# Editing a nanobody against ketosteroid isomerase

The target was ketosteroid isomerase: MTAPADTAIRALADRFIEAIQAGDTETVKACYDPAVVVWLNTAGVGVDRDANIEVLSGFIGKTSERHYQNRRVQTFPGGYVQQHLLKATHVKGPVLELAATLICQVQDGVIVRLDEYFDSAPLTAWYAQIKACA

The starting nanobody, numbered sequentially rather than by an antibody scheme, was: EVQLVESGGGLVQPGGSLTLSCAASGFTFSSYVMAWYRQAPGKKRELVAGIYPDGYEKYADSVKGRFTISRDNAKNSVYLQMNSLRAEDTAVYYCAARKIGAGKKPDDYDYWGQGTLVTVSS

Co-folded model of the target and the binder:
């Protein structure tokens, strides 16, 4: 018996998030199609896979813990929507709590498009707290 | 009751091949990450290969190109095909299973088998 399409998409979504939490950028990269477009509402433009991995690697390097809490994943034909609260601890101590929504399009078991929506105010506050650290 | 039962270990000459099997029961097999670990005498247990529910395969650098992990969800089984075996592959091989999900560490496996010995010797 082969897995239904929504089961396979959920498994990909789970692997993607687990890899980010673990700081496993090789596995994150494998979740993306080589031609993926990753778009964040705060930037207004998409970036390619390698640019996204570079940004993610920077974030992982700055943080000692990363947890995706309150995850809700709903599949649709060709993709999924994920809602979550990202709780990340900077190596200097300040904690980020960032609620976000991902809309991912999936083809052939990989993400071909990722749109992320979030309010940037918690990020701005987090960076201010980090600057204030000795 | 969860069980992971390894089989297929034995003595093999360098350059030879061996297939390990792990039969699983007591959990929803298709939703778990399945892995093979190995431990040689005096060494830390190390990941050999893993296979995710979505089919993604991960390998230790020392075995890439020689070993192939696979799973058969209908038979609740995971396999390790080992080719071009070397003396340094001698170890007890363990089947392991973990539920994938947010908040769990990838190296924190829920279930372990008792192991099967592979000896590569001329």
């Amino acid at each position: 018996m082969t897995a239904p399409a929504d089961t396979a998409i959920r498994a990909l979504a789970d692997r993607f998030i687990e890899a980010i939490q673990a700081g496993d950028t090789e596995t994150v990269k494998a979740c993306y199609d080589p031609a993926v477009v990753v778009w964040l509402n705060t930037a207004g433009v998409g970036v390619d896979r390698d640019a996204n991995i570079e940004v993610l690697s920077g974030f992982i390097g700055k943080t000692s813990e990363r947890h995706y809490q309150n995850r809700r994943v709903q599949t649709f034909p060709g993709g999924y929507v994920q809602q979550h609260l990202l709780k990340a601890t900077h190596v200097k101590g300040p904690v980020l709590e960032l609620a976000a929504t991902l809309i991912c399009q999936v083809q052939d078991g990989v993400i071909v498009r990722l749109d992320e929506y979030f309010d940037s105010a918690p990020l701005t506050a987090w960076y201010a707290q980090i600057k204030a650290c000795a | 009751e969860v069980q992971l039962v390894e089989s297929g270990g034995g003595l093999v000459q360098p350059g030879g091949s061996l297939t390990l099997s792990c039969a699983a029961s007591g959990f929803t097999f298709s939703s778990y990450v399945m892995a093979w670990y190995r431990q040689a005498p005096g060494k830390k247990r190390e990941l050999v290969a893993g296979i995710y529910p979505d089919g993604y395969e991960k390998y230790a650098d020392s075995v890439k190109g020689r070993f192939t992990i696979s799973r058969d969800n209908a038979k609740n089984s995971v396999y390790l095909q080992m080719n071009s075996l070397r003396a340094e592959d001698t170890a007890v091989y363990y089947c392991a299973a973990r539920k994938i999900g947010a908040g769990k560490k990838p190296d924190d496996y829920d279930y372990w088998g008792q192991g099967t010995l592979v000896t590569v010797s001329s």

All structures and binding effects below were computed rather than measured, and experiments might disagree with them.

## Candidate 1: P53V+K105R

Neither binder P53, in CDR2, nor K105, in CDR3, had a steady contact with the target. The candidate scored above the starting sequence and became the working design.

V53 rested against target A11, while R105 made no lasting contact and binder I100 lost contact with target R15. Valine plausibly suited alanine's small nonpolar side chain, but neither edit was tested alone.

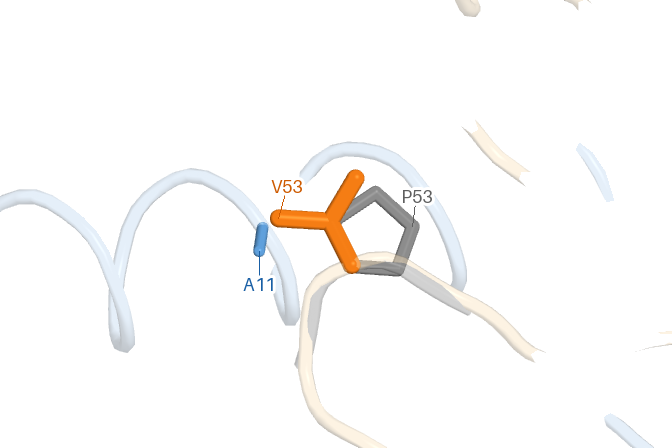
P53V beside target A11, with the old side chain gray, the new one orange and the target blue. In every panel, a dashed line is a polar contact in that particular model; the discussion ignores those that don't recur across predictions.

## Candidate 2: Y56H+R98H

Binder Y56 lay against target R15, T27 and A30, and binder R98 formed a salt bridge with target E18. The predicted effect was strongly negative.

The binder could no longer be placed reliably. Histidine is smaller than tyrosine and, unlike arginine, mostly uncharged, so either edit could have removed something important.

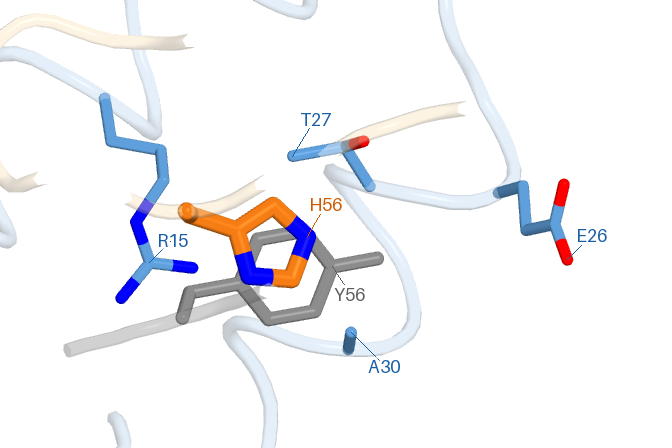
Y56H with target R15, E26, T27 and A30.

## Candidate 3: Y52F+R98A

Binder Y52 leaned on target R15, while binder R98 paired with target E18. This pair of edits scored far below the working design.

No dependable binding arrangement emerged. Phenylalanine kept the aromatic ring whereas alanine removed a charge, making R98A the likelier cause.

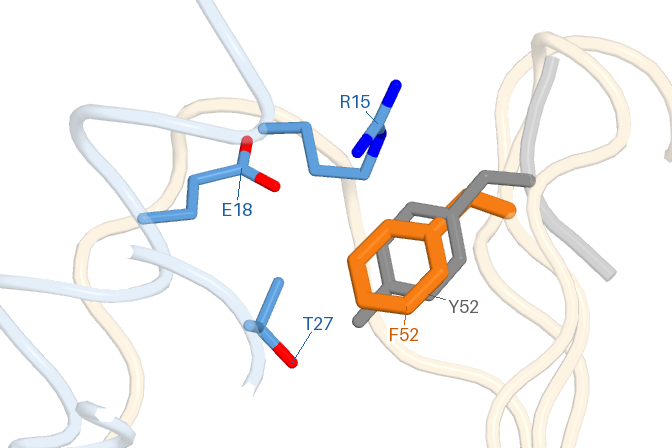
Y52F with target R15, E18 and T27.

## Candidate 4: I100E

Binder I100, in CDR3, touched target D14 and E18. Glutamate here had a negative predicted effect, so isoleucine stayed.

E100 contacted target D14, R15 and E18, putting its negative charge close to both acids. Repulsion probably outweighed any benefit from reaching the arginine.

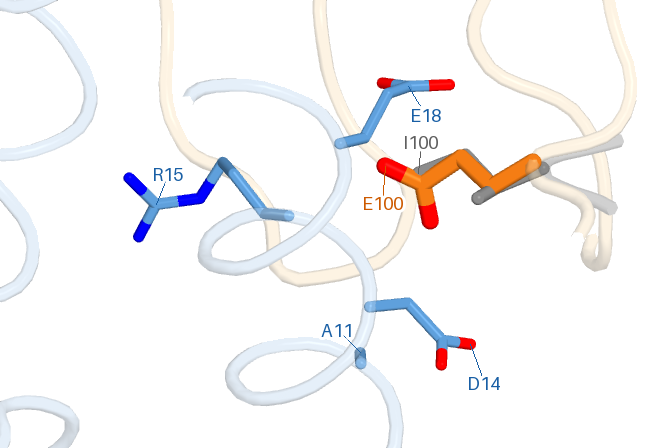
I100E with target A11, D14, R15 and E18.

## Candidate 5: F29V+I100S

Binder F29, in CDR1, had no stable target contact, and I100 still sat against target D14 and E18. The candidate scored above the working design, and both edits were kept.

The binder shifted, and S100 hydrogen-bonded to target D14. Binder K58 gained a salt bridge to target E26, and the binder's G101 backbone and K104 engaged target E18. Binder P106 left target E18 and A22. A small hydrogen-bond donor probably suited this acidic patch, although F29V may have contributed.

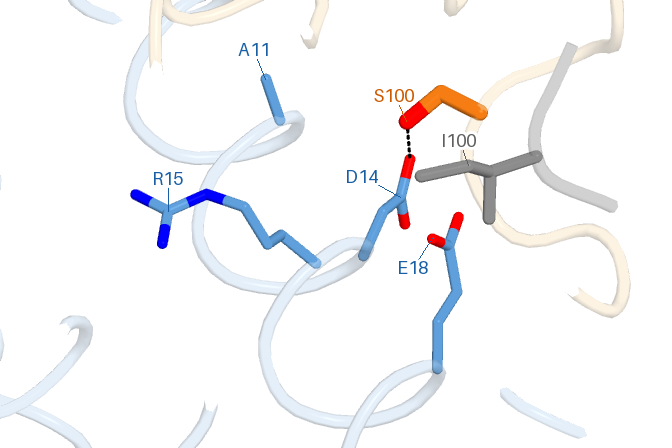
I100S with target A11, D14, R15 and E18.

## Candidate 6: Y52K+G101K

Binder Y52 contacted target R15, and the backbone of binder G101 hydrogen-bonded to target E18. Together the edits had a large negative predicted effect.

The modelled complex was too uncertain to read. Lysine at 52 may have repelled target R15, or lysine at 101 may have distorted CDR3.

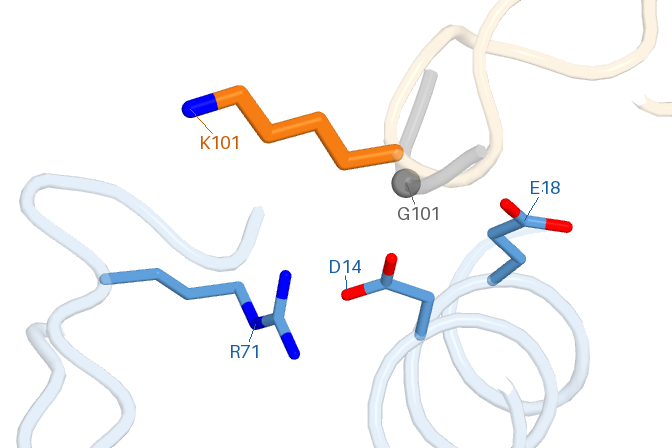
G101K laid onto the earlier design's pose, with target D14, E18 and R71.

## Candidate 7: K104R

Binder K104 touched target E18 and A22 and formed a salt bridge with D24. The predicted effect of arginine was positive, and it joined the working design.

R104 lay against the same target residues and formed salt bridges with both E18 and D24. Binder Y52 gained a hydrogen bond to E18 as the G101 backbone lost its own. Arginine's broad charged group probably spanned the acids better than lysine's compact tip.

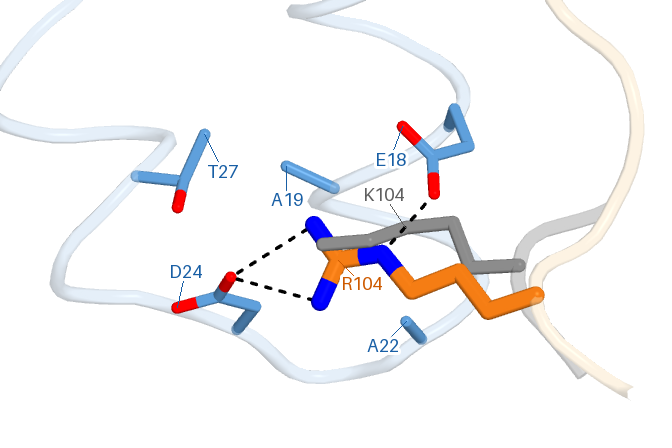
K104R with target E18, A19, A22, D24 and T27.

## Candidate 8: G103A

Binder G103, in CDR3, had no consistent target partner. Alanine scored about level with the working design and was not adopted.

A103 grazed target Q21 and Y68. Target E18 traded its bonds with binder Y52 and R104 for one with the G101 backbone, and binder P106 returned to target A22. These changes may have cancelled out.

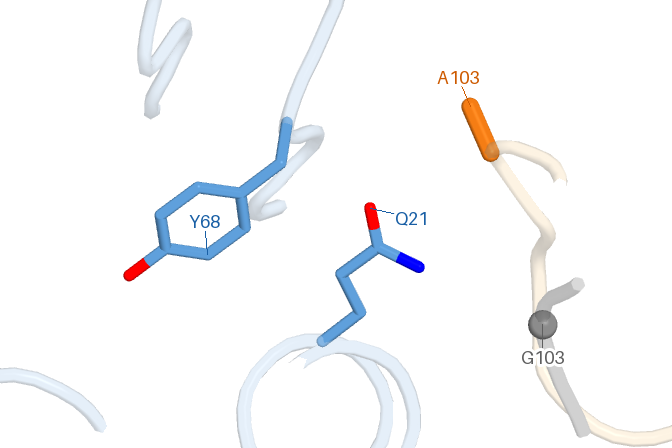
G103A with target Q21 and Y68, the old binder laid onto the new pose.

## Candidate 9: G101A

Binder G101 only brushed target D14 and E18 in the working design. With a methyl group added, the candidate scored far below it.

The A101 backbone and binder S100 hydrogen-bonded to target E18, which lost its bonds to binder Y52 and R104. R104 also fitted less closely against target D24, and binder D61 approached the like-charged target E26. Candidate 8 had tolerated the same E18 losses, so repulsion or loop strain seemed likelier causes; glycine allows backbone shapes that alanine resists.

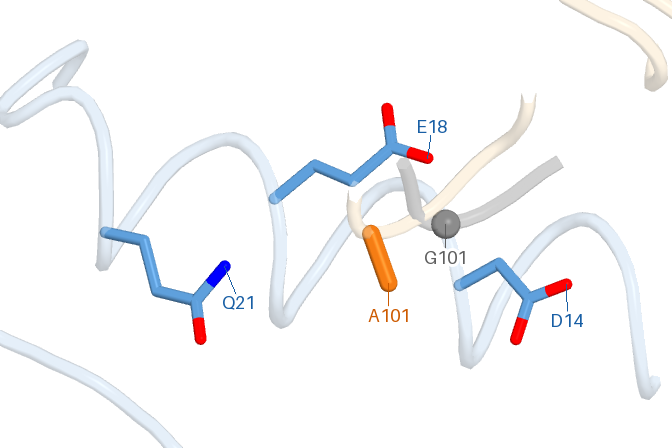
G101A with target D14, E18 and Q21.

## Candidate 10: Y52D

Binder Y52 rested against target R15 and E18 and hydrogen-bonded to the latter. The predicted effect was sharply negative.

No trustworthy placement of the binder was found. Aspartate removed the ring and would have put an acid near target E18, both plausible costs.

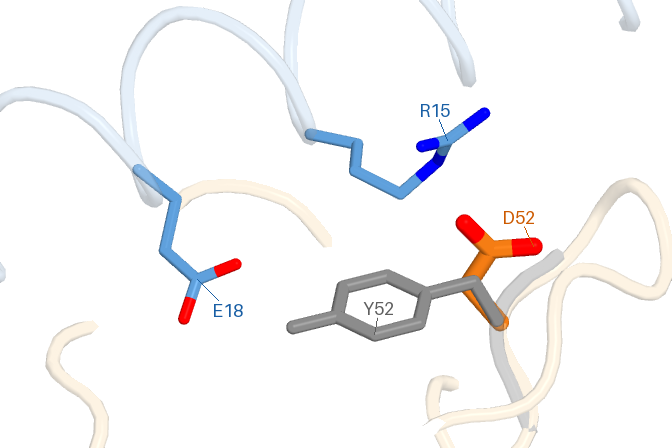
Y52D laid onto the earlier design's pose, with target R15 and E18.

## Candidate 11: D54I

Binder D54, in CDR2, touched target A11 and formed a salt bridge with R15. Isoleucine scored far below the working design.

The binder's position became uncertain. A nonpolar side chain could not balance the charge of target R15, which probably explained the drop.

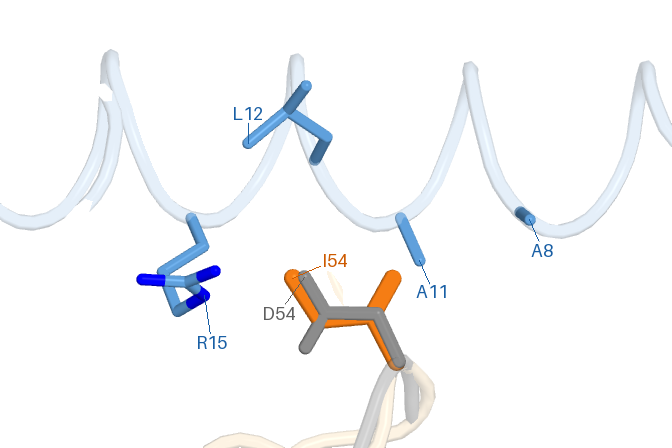
D54I laid onto the earlier design's pose, with target A8, A11, L12 and R15.

## Candidate 12: V53W

Binder V53 sat against target A11. Enlarging it to tryptophan had a strongly negative predicted effect.

The binder shifted, with W53 lying against target D14, R15 and E18 instead. Binder K58 gained a hydrogen bond to target T27, but binder Y52, K64 and S100 lost their bonds to target E18, E26 and D14, respectively. The ring was probably too bulky for valine's place.

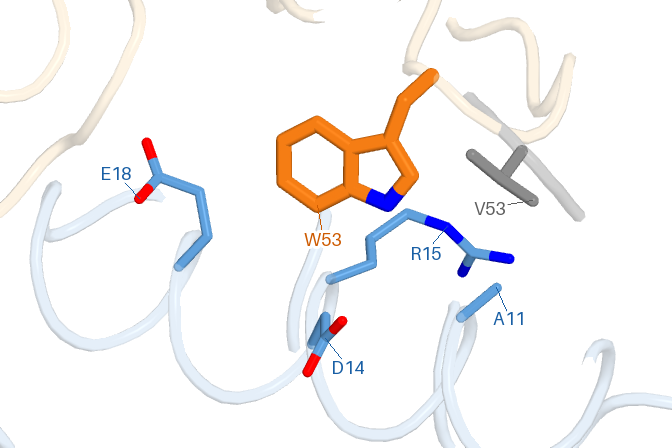
V53W with target A11, D14, R15 and E18.

## Candidate 13: Y56H+S100G

Binder Y56 covered target R15, T27 and A30, while binder S100 hydrogen-bonded to target D14. The candidate scored far below the working design.

Its contacts could not be assigned with confidence. Both candidates containing Y56H had fared badly, suggesting that tyrosine's larger ring mattered, but each also removed another interaction, here serine's hydrogen bond.

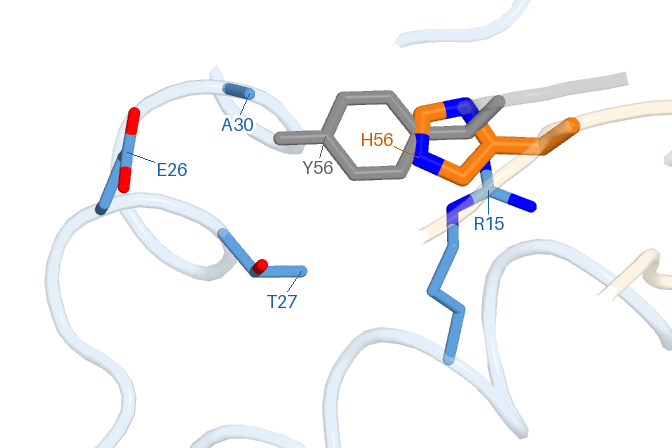
Y56H with target R15, E26, T27 and A30.

## Candidate 14: A102G

Binder A102, in CDR3, made only glancing contact with target E18. The predicted effect was roughly neutral, and alanine was retained.

G102 skimmed target E18 and Q21. Binder K58 and the G101 backbone gained hydrogen bonds to target T27 and E18, respectively, while binder Y56 lost contact with T27. The methyl group at 102 apparently contributed little.

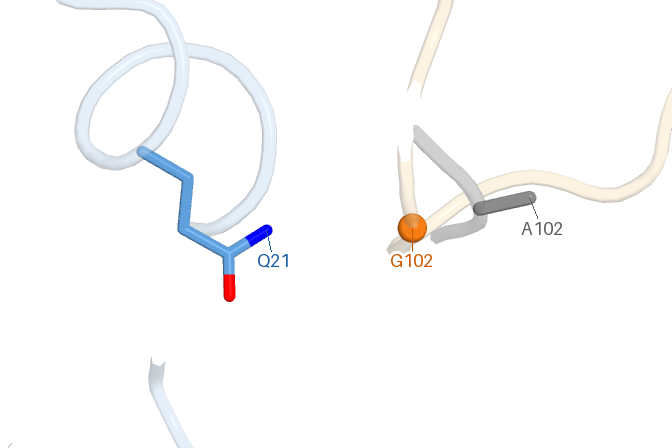
A102G with target Q21.

## Candidate 15: V53M+R104K

Binder V53 contacted target A11, and binder R104 bridged target E18 and D24 while touching A22. The predicted effect was large and negative.

M53 scarcely reached target A11, K104 held no steady contact, and binder Y52 lost its hydrogen bond to target E18. The result fitted the preference for arginine in candidate 7, though methionine may have shared the blame.

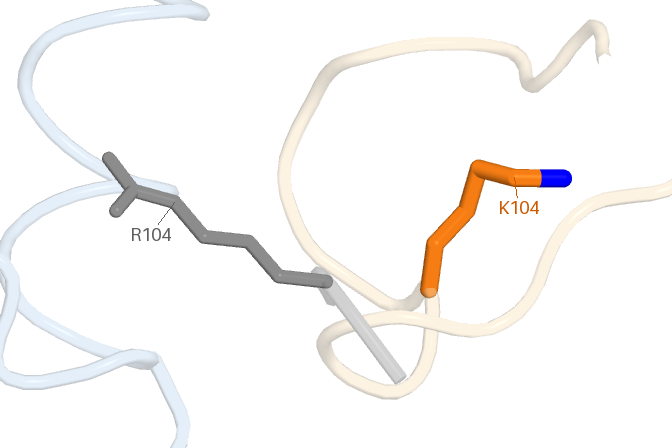
R104K with the old binder laid onto the new pose and no target residue close enough to draw.

## Candidate 16: P106E

Binder P106, in CDR3, had no persistent target contact in the working design. Glutamate scored above it and was carried forward.

E106 made no steady contact either, so the contacts did not explain the gain. A change in loop flexibility or overall charge was possible.

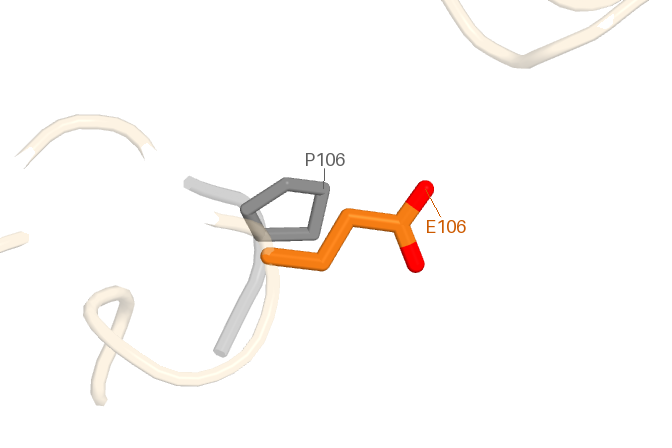
P106E, with no target residue near enough to draw.

## Candidate 17: Y52F+D54L

Binder Y52 touched target R15 and hydrogen-bonded to E18; binder D54 touched target A11 and paired with R15. The combination scored far below the working design.

No reliable complex was predicted. As with D54I, losing the acidic partner of target R15 was a likely cause.

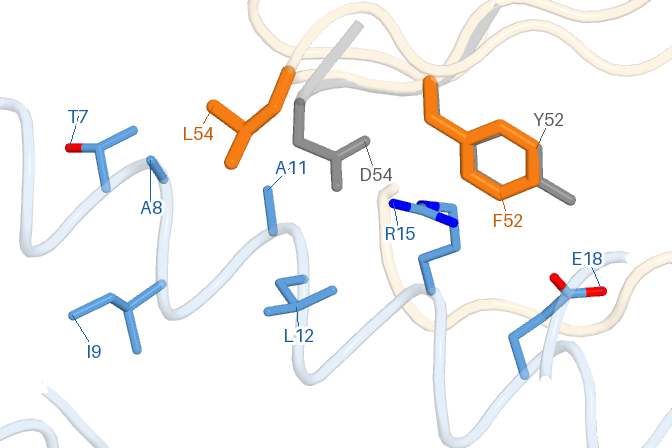
Y52F+D54L laid onto the earlier design's pose, with target T7, A8, I9, A11, L12, R15 and E18.

## Candidate 18: Y52F

The ring of binder Y52 met target R15, and its hydroxyl bonded to target E18. Phenylalanine alone scored about even with the working design, which kept tyrosine.

F52 preserved the R15 contact without the hydrogen bond, suggesting that the ring mattered more than the hydroxyl. This pointed to D54L as the damaging edit in candidate 17 and, less directly, to R98A in candidate 3.

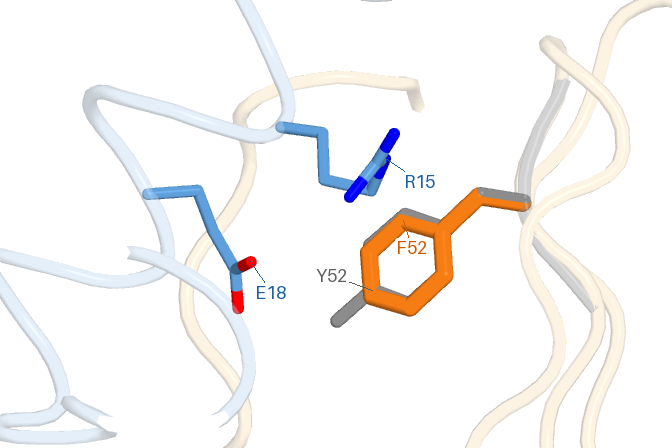
Y52F with target R15 and E18.

## The final design: F29V+P53V+I100S+K104R+K105R+P106E

Candidate 16 was the best overall, scoring far above the start with a confidently predicted interface.

Its sequence was: EVQLVESGGGLVQPGGSLTLSCAASGFTVSSYVMAWYRQAPGKKRELVAGIYVDGYEKYADSVKGRFTISRDNAKNSVYLQMNSLRAEDTAVYYCAARKSGAGRREDDYDYWGQGTLVTVSS

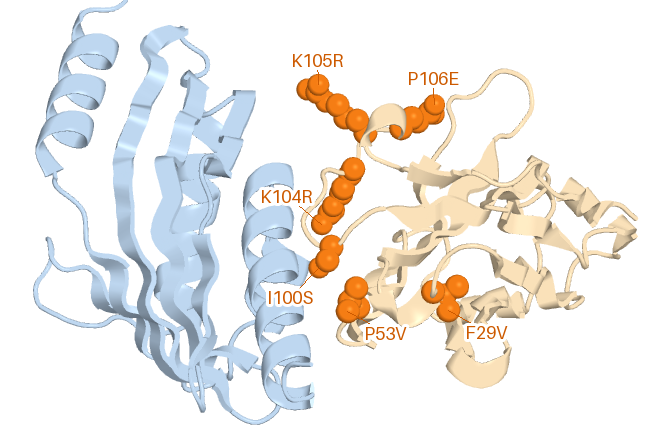
The whole final complex, with the target pale blue, the binder pale orange and side chains that differ from the start as orange spheres.

## What the predictions favored

The predictions favored a binder that matched a largely acidic, helical surface surrounding target R15. In CDR2, this meant an aromatic ring at 52 against R15, aspartate at 54 to pair with its charge, and compact valine at 53 against target A11. Tyrosine at 56, spanning target R15, T27 and A30, also appeared important, though it was never edited alone.

The target's acids were best met by positive or small polar side chains. Binder R98 paired with target E18, binder R104 bridged E18 and D24, and binder S100 hydrogen-bonded to D14. Binder K58 and framework K64, both unedited, paired with target E26, and K58 also reached D24.

The predictions disfavored acids at binder positions 52 and 100, nonpolar replacements at 54, tryptophan at 53, even a methyl group added to G101, and probably any loss of charge at 98. Swapping glycine and alanine at 102 or 103 made little difference, while glutamate was favored over proline at 106 without a direct contact to explain it.